The target was the type VI secretion system tube protein Hcp from Planctomycetota.

Target sequence: MSAFYVTITNSRGQQIKGDVEQEGREETIRGYAFSNRTTIPRHKDTGQPTGNRTHHPIVFSKHVDLSSPLLWEAMTRGETLQKVQFDFYMINKNGENERIYSITLEDAIIVEMQSEKADTAQATGTQAEDMREQLHFTYRTITWEHHGSTHTTSDSWDKS

Starting binder: GRQTATVFFPFGNTIRLELDDDELTVDWIFEEDGDDDDEFFFAPPPDIELRESDDPVEVELRFFPGVTLRFIFYNSQ

Predicted starting complex, target first:
């Protein structure tokens, strides 16, 4: 199963710890969904761009875990997080988890956090305890890197 | 006015374009799908170019050197 894990460093350089127990990625935050939206204003009569593109906040979903109250506090205080790193893993041909792609945000701010209960209103075992939350990050710098053995890409997507 | 195009990559990576009268929106989306295995193509967020045109509107997505997708949107008549 492909998954990604998030490492968040607060304004003081300390990790905001999650509850991942997998060897090699202990105390990270497990992510379930990630999205990035870009909009470009245009003139409807000419199709021509009318302004600069907008890079909307990064949106990612996680389950509620040990990091949740700390992230909520960071949002309410407007704290600038030094780094938010998303690491995407695949199982390689040897059955080992391998990091294939990373996205790193620098000087990130949580601008929205929304809690969602799992879609099981009646509690049934562990599913009643699996609540999700969605976080929205603005950032000053975004960088992406491909770690795979077969393909290489640029070190930063903010370059041409 | 509203036109859409969607590209599905294997393993949960999706790019969706929406073209409205005043705005082009490009969403890059990853969701864990539970199906896994090899043959994974993970597309980074692309560079986006909106060509200056009245008809058709042309959107170019450049992922990395040598990989480009083009979308052509015709104005409705």
């Amino acid at each position: 199963m492909s998954a990604f894990y998030v490492t968040i460093t607060n304004s003081r350089g300390q990790q905001i710890k999650g509850d991942v127990e997998q060897e090699g990625r202990e105390e990270t935050i497990r992510g379930y969904a990630f999205s990035n939206r870009t909009t470009i204003p245009r003139h409807k009569d000419t199709g021509q761009p009318t302004g600069n593109r907008t890079h909307h906040p990064i949106v990612f979903s996680k389950h509620v875990d040990l990091s949740s109250p700390l992230l909520w506090e960071a949002m309410t205080r407007g704290e600038t997080l030094q780094k938010v790193q998303f690491d995407f893993y695949m199982i390689n041909k040897n059955g080992e988890n391998e990091r294939i792609y990373s996205i790193t945000l620098e000087d990130a701010i949580i601008v929205e956090m929304q809690s969602e209960k799992a879609d099981t209103a009646q509690a049934t075992g562990t599913q009643a305890e699996d609540m999700r939350e969605q976080l929205h990050f603005t950032y000053r710098t975004i960088t992406w890197e491909h770690h795979g053995s077969t393909h290489t890409t640029s070190d930063s997507w903010d370059k041409s | 006015g509203r036109q859409t195009a969607t590209v599905f990559f294997p393993f949960g990576n999706t790019i969706r374009l929406e073209l409205d009268d005043d705005e082009l929106t490009v969403d890059w989306i990853f969701e864990e799908d539970g199906d896994d295995d090899d043959e994974f193509f993970f597309a980074p967020p692309p560079d986006i170019e909106l060509r200056e045109s009245d008809d058709p509107v042309e959107v170019e997505l450049r992922f990395f050197p040598g990989v480009t997708l083009r979308f052509i949107f015709y104005n409705s008549q």

All structures and changes in binding described here were computed, not measured.

## Variant 1

The first binder swaps were F to A at position 30 and I to D at position 48. F30 had rested against target F88, and I48 against target T38 and I40. Predicted affinity decreased. No reliable pose emerged, perhaps because hydrophobic packing was removed at both sites.

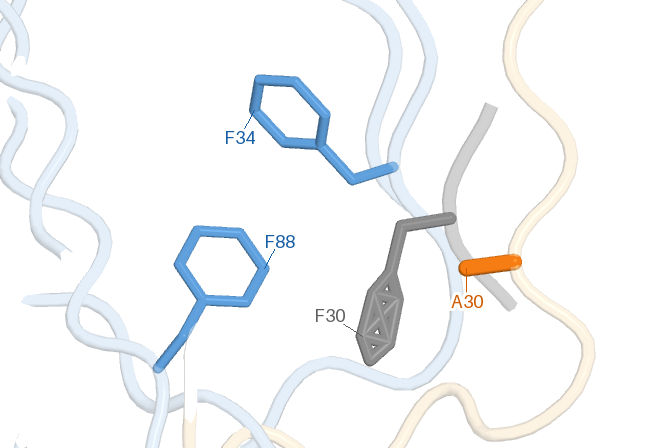
F to A at position 30 (old side chain gray, new orange), overlaid on the earlier pose near target F34 and F88 (blue). Each close-up shows one of several predicted models, with close polar atoms joined by dashes; a bond that most other predictions lack is treated as absent in the text.

## Variant 2

This variant combined L to Y at position 24, F to W at position 30 and E to K at position 32. L24 had touched target I40, F30 had met target F88, and E32 had formed a salt bridge with target R30. It underperformed in silico and could not be placed with confidence. Added bulk or repulsion from target R30 may have contributed.

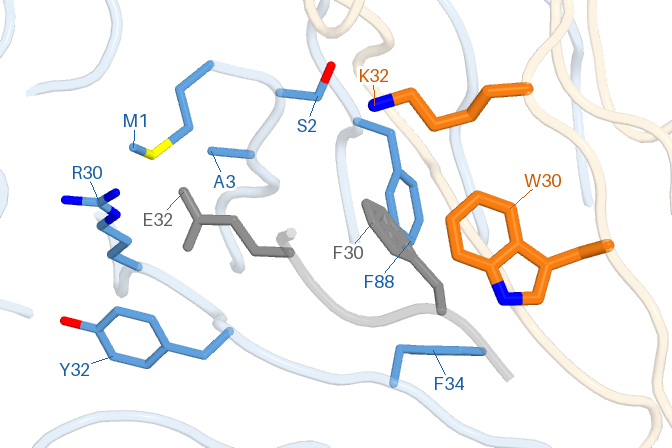
E to K at position 32 and F to W at position 30, overlaid on the earlier pose near target R30 and F88.

## Variant 3

F to W at position 30 came with V to Q at position 26 and P to Q at position 44. The old residues had contacted target F88, T38 and Y101, respectively. Binding was less likely, by the model. Without a dependable pose, the cause stayed unclear.

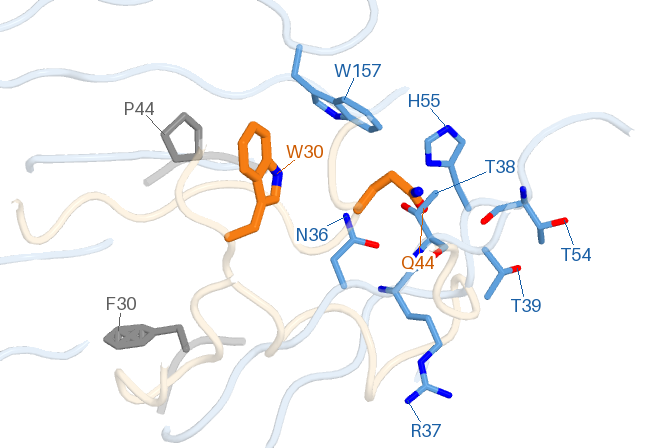
F to W at position 30 and P to Q at position 44, overlaid on the earlier pose with target N36 and T38.

## Variant 4

The swaps were D to L at position 21, T to S at position 25 and D to E at position 37. D21 had hydrogen-bonded to target R42 and K44, T25 had lain against target R37 and T39, and D37 had lacked a steady partner. Predicted affinity was lower. The pose was too uncertain to show why.

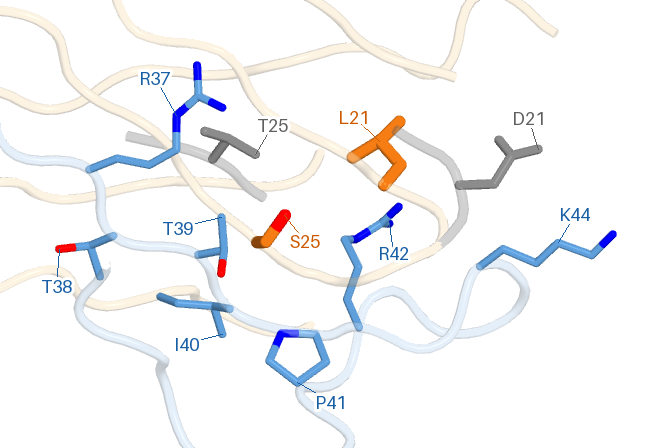
D to L at position 21 and T to S at position 25, overlaid on the earlier pose near target R37, T39 and K44.

## Variant 5

Next came D to P at position 22, E to H at position 32 and E to D at position 52, whose partners had included target R42, R30 and Q48, respectively. The variant underperformed in silico, leaving the starting binder as the running best. No pose was convincing, though proline, which lacks an amide hydrogen, may have disturbed backbone pairing with target R42.

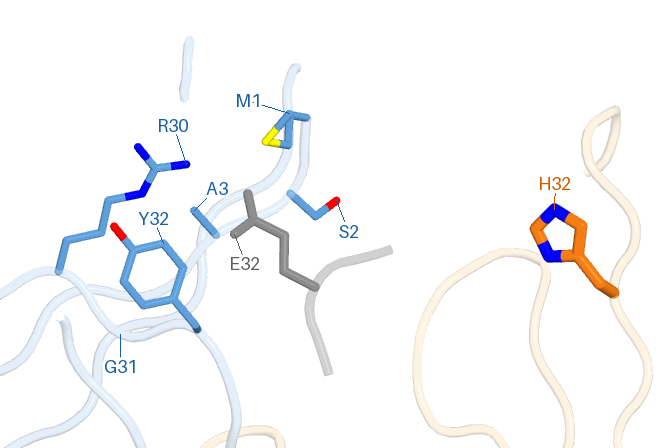
E to H at position 32, overlaid on the earlier pose near target R30 and Y32.

## Variant 6

E to A at position 32 was paired with P to V at position 46. E32 had contacted target M1, R30 and Y32, while P46 had no lasting contact. Predicted affinity increased, making this the running best. A32 gave up the salt bridge but kept its backbone bond and packing with target Y32, and V46 grazed target Y101 and T153. Binder F41 and F64 gained packing against target Y101, and binder D47 bridged to target R53, suggesting a broader adjustment of the fit.

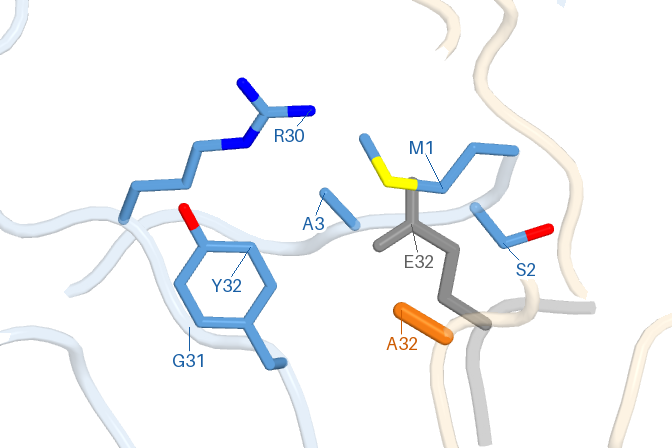
E to A at position 32, beside target M1, R30 and Y32.

## Variant 7

This variant carried D to G at position 35, which had no steady partner, and E to Q at position 52, which had touched target Q48. Predicted affinity was essentially unchanged, and neither swap was kept. G35 brushed target M1 and Q52 brushed target T46 and G47, probably too lightly to matter. Binder F41 lost its packing against target Y101.

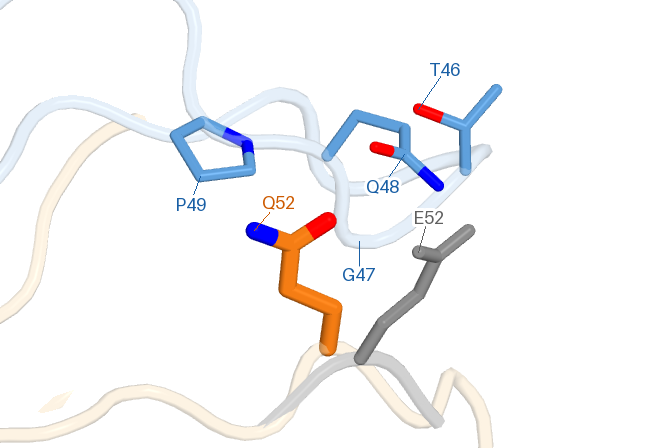
E to Q at position 52, beside target T46, G47 and Q48.

## Variant 8

The swaps were F to Y at position 30, which by then lay against target S2 and F4, and D to E at position 36, which had skimmed target M1. The variant performed comparably in silico, so the running best stood. Y30 still met target F4 and hydrogen-bonded to the target S2 backbone, while E36 formed a salt bridge with target R30. The cost of shedding water may have offset these polar gains.

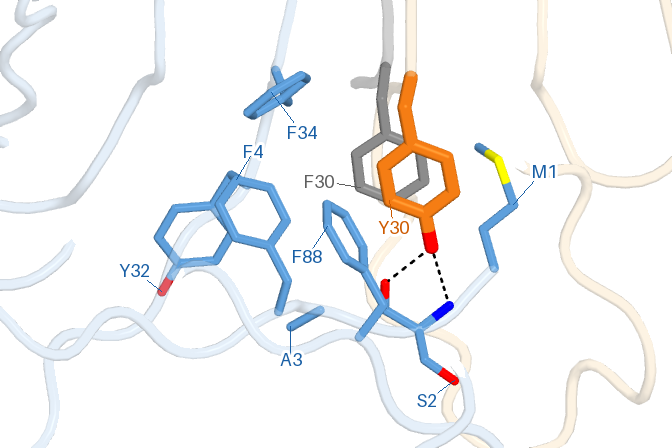
F to Y at position 30, beside target S2, F4 and F34.

## Variant 9

D to T at position 20 accompanied D to P at position 38. The D20 backbone had bonded to target R42, and D38 had grazed target M1. The modelled interface improved, and both swaps were carried forward. T20 kept its bond, while binder P38 and D35 gained backbone bonds with target I91 and M1, respectively. Proline may have stiffened the loop in a useful shape.

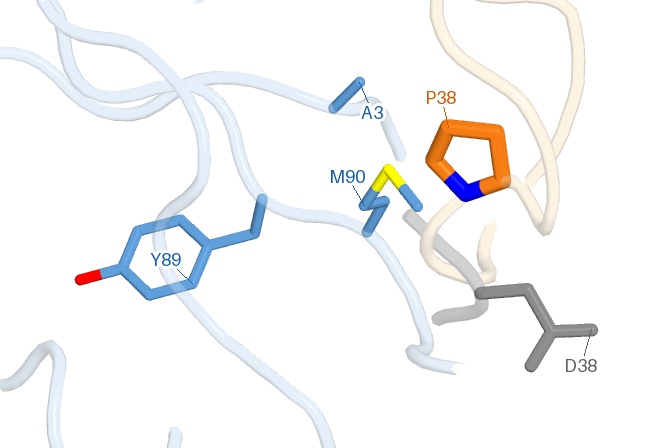
D to P at position 38 near target Y89 and M90, with the old binder overlaid on the new pose.

## Variant 10

D to S at position 22 and P to R at position 38 replaced residues whose backbones had paired with target R42 and I91, respectively. Predicted affinity decreased. S22 preserved its bond, but R38 only skimmed target M90, and binder D35 lost its bond to target M1. A looser loop may have outweighed new packing between binder F11 and target M90.

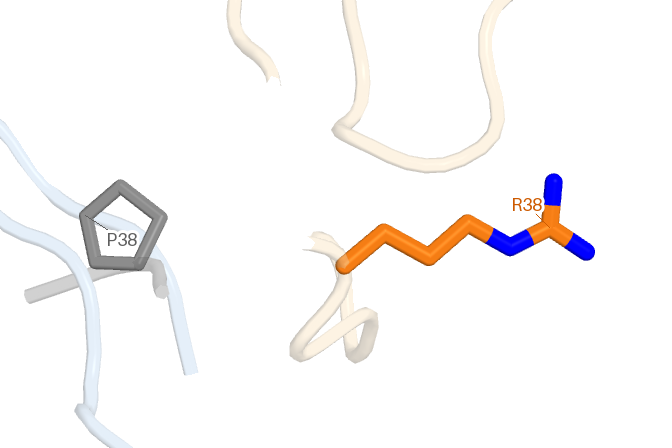
P to R at position 38, with the old binder overlaid on the new pose.

## Variant 11

Here the swaps were W to Y at position 28 and A to G at position 43, which had leaned on target F34 and Y101, respectively. The variant outperformed the running best in silico and replaced it. Y28 retained the packing against target F34 and a backbone bond with target N36, whereas G43 scarcely reached target Y101. The backbone bonds from binder D35 and P38 were lost, so the contacts did not explain the gain.

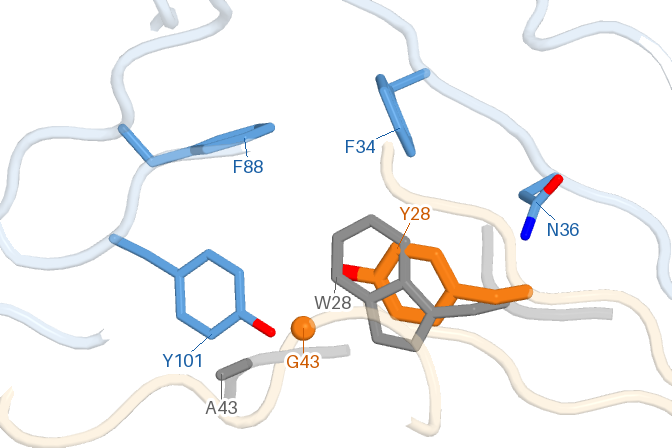
W to Y at position 28 and A to G at position 43, near target F34, N36 and Y101.

## Variant 12

This variant combined E to L at position 31, F to L at position 42 and L to M at position 50. E31 had lightly touched target Y32 and A33, as F42 had target Y101, and L50 target I40 and R42. Predicted affinity was higher, and all three swaps were kept. L31 settled against target A33, M50 against target R42 and P49, and binder P44 against target N36, while L42 remained peripheral. Closer nonpolar packing was a plausible cause.

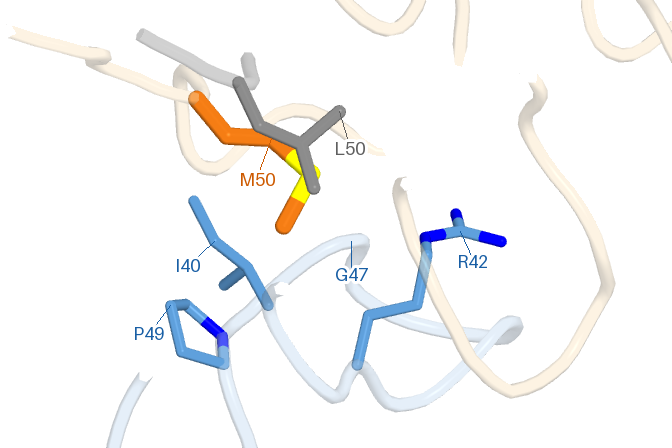
L to M at position 50, beside target I40, R42 and P49.

## Variant 13

The swaps were Y to Q at position 28, V to G at position 46 and Q to D at position 77. Y28 had rested on target F34 and V46 on target W144, while Q77 had brushed target K44. The modelled interface deteriorated sharply. Q28 kept only its backbone bond, G46 merely grazed target T153, and D77 had no steady partner. Binder P44 and F64 also lost target F34 and W144, respectively. Uncovering these aromatics probably cost more than new bonds elsewhere repaid.

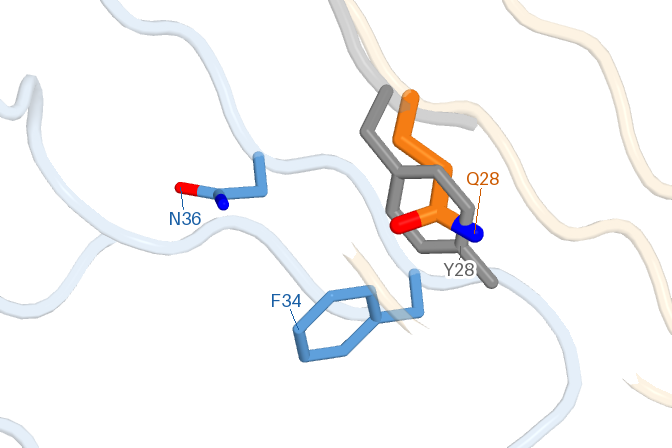
Y to Q at position 28, beside target F34 and N36.

## Variant 14

F to V at position 11, then without a steady contact, came with A to E at position 32, which had sat against target Y32. The variant was less likely to bind, by the model. Yet V11 met target M90 and E32 regained the salt bridge with target R30. The contacts gave no clear reason, although the result agreed with variant 6 in suggesting a preference for alanine over glutamate.

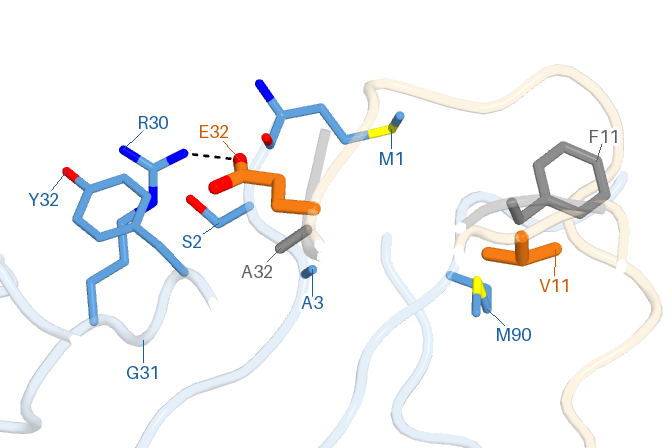
A to E at position 32 and F to V at position 11, near target R30, Y32 and M90.

## Variant 15

F to L at position 40 was joined by F to L at position 41. F40 had only skimmed target M90, whereas F41 had nestled against target F88 and Y101. Predicted affinity was far lower. Neither leucine held a steady contact, and binder F64 shifted from target S154 and D155 to H151 and T152. Losing the broad F41 ring was the likelier cause, though it was not tested alone.

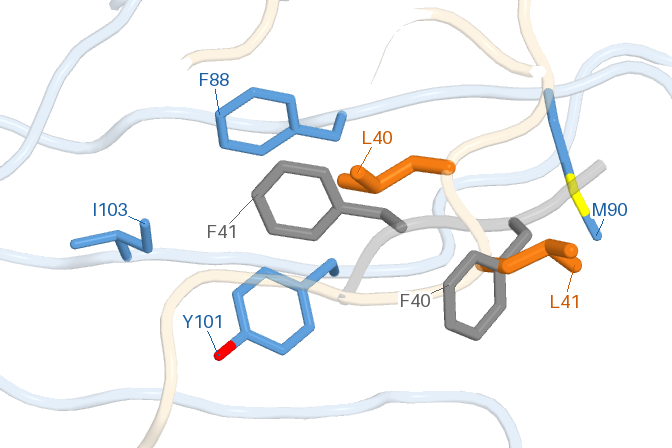
F to L at positions 40 and 41, near target F88, M90 and Y101.

## Variant 16

E to M at position 23 was paired with I to P at position 48. E23 had touched target T39, while I48 had covered target T38 and I40 and bonded through its backbone to target R53. The variant underperformed in silico. M23 added target P41, but P48 retained only target T38, and binder F64 shifted as in variant 15. Proline, poorly suited to strands, may have distorted this one.

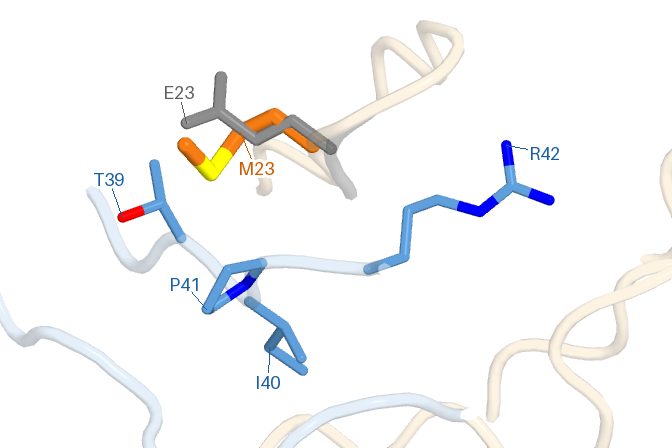
E to M at position 23, beside target T39 and P41.

## What the predictions favored

Variant 12 was the overall best, with a confidently modelled interface and far higher predicted affinity than the start. It accumulated the swaps of variants 6, 9, 11 and 12.

Final binder: GRQTATVFFPFGNTIRLELTDDELTVDYIFLADGDDDPEFFLGPPVDIEMRESDDPVEVELRFFPGVTLRFIFYNSQ

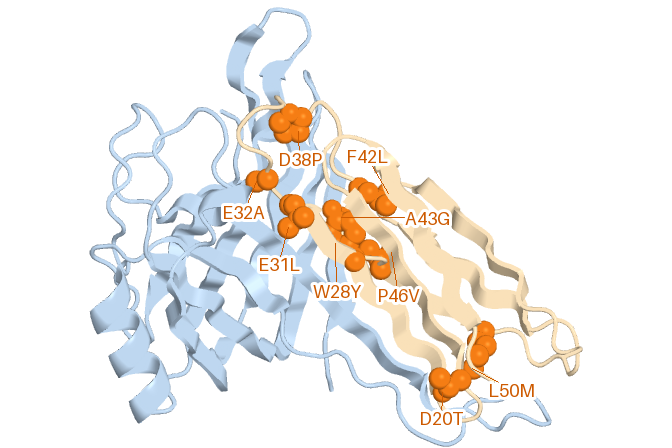
The final complex, with the target pale blue, the binder pale orange and side chains that differ from the start as orange spheres.

The predictions favored a binder whose backbone, at alternating positions from 22 to 32, paired with the target from R42 back to Y32. Hydrophobic side chains lined this pairing: leucine at 24 against target I40, an aromatic at 28 against target F34, and phenylalanine or tyrosine at 30 against target F4. Binder D21 and D27 supplied salt bridges to target K44 and R37.

Beyond the strand, the favored design placed F41 on target F88 and Y101, V46 and F64 on target W144, and I48 on target T38 and I40. Binder L31, A32, P38 and M50 also accompanied predicted gains, although no swap was tested alone.

The predictions disfavored variants that stripped the rings from binder positions 28, 30 or 41, or that put tryptophan at 30, proline at 22, glycine at 46, or aspartate or proline at 48. Adding a salt bridge to target R30 brought no predicted gain in either variant that did so.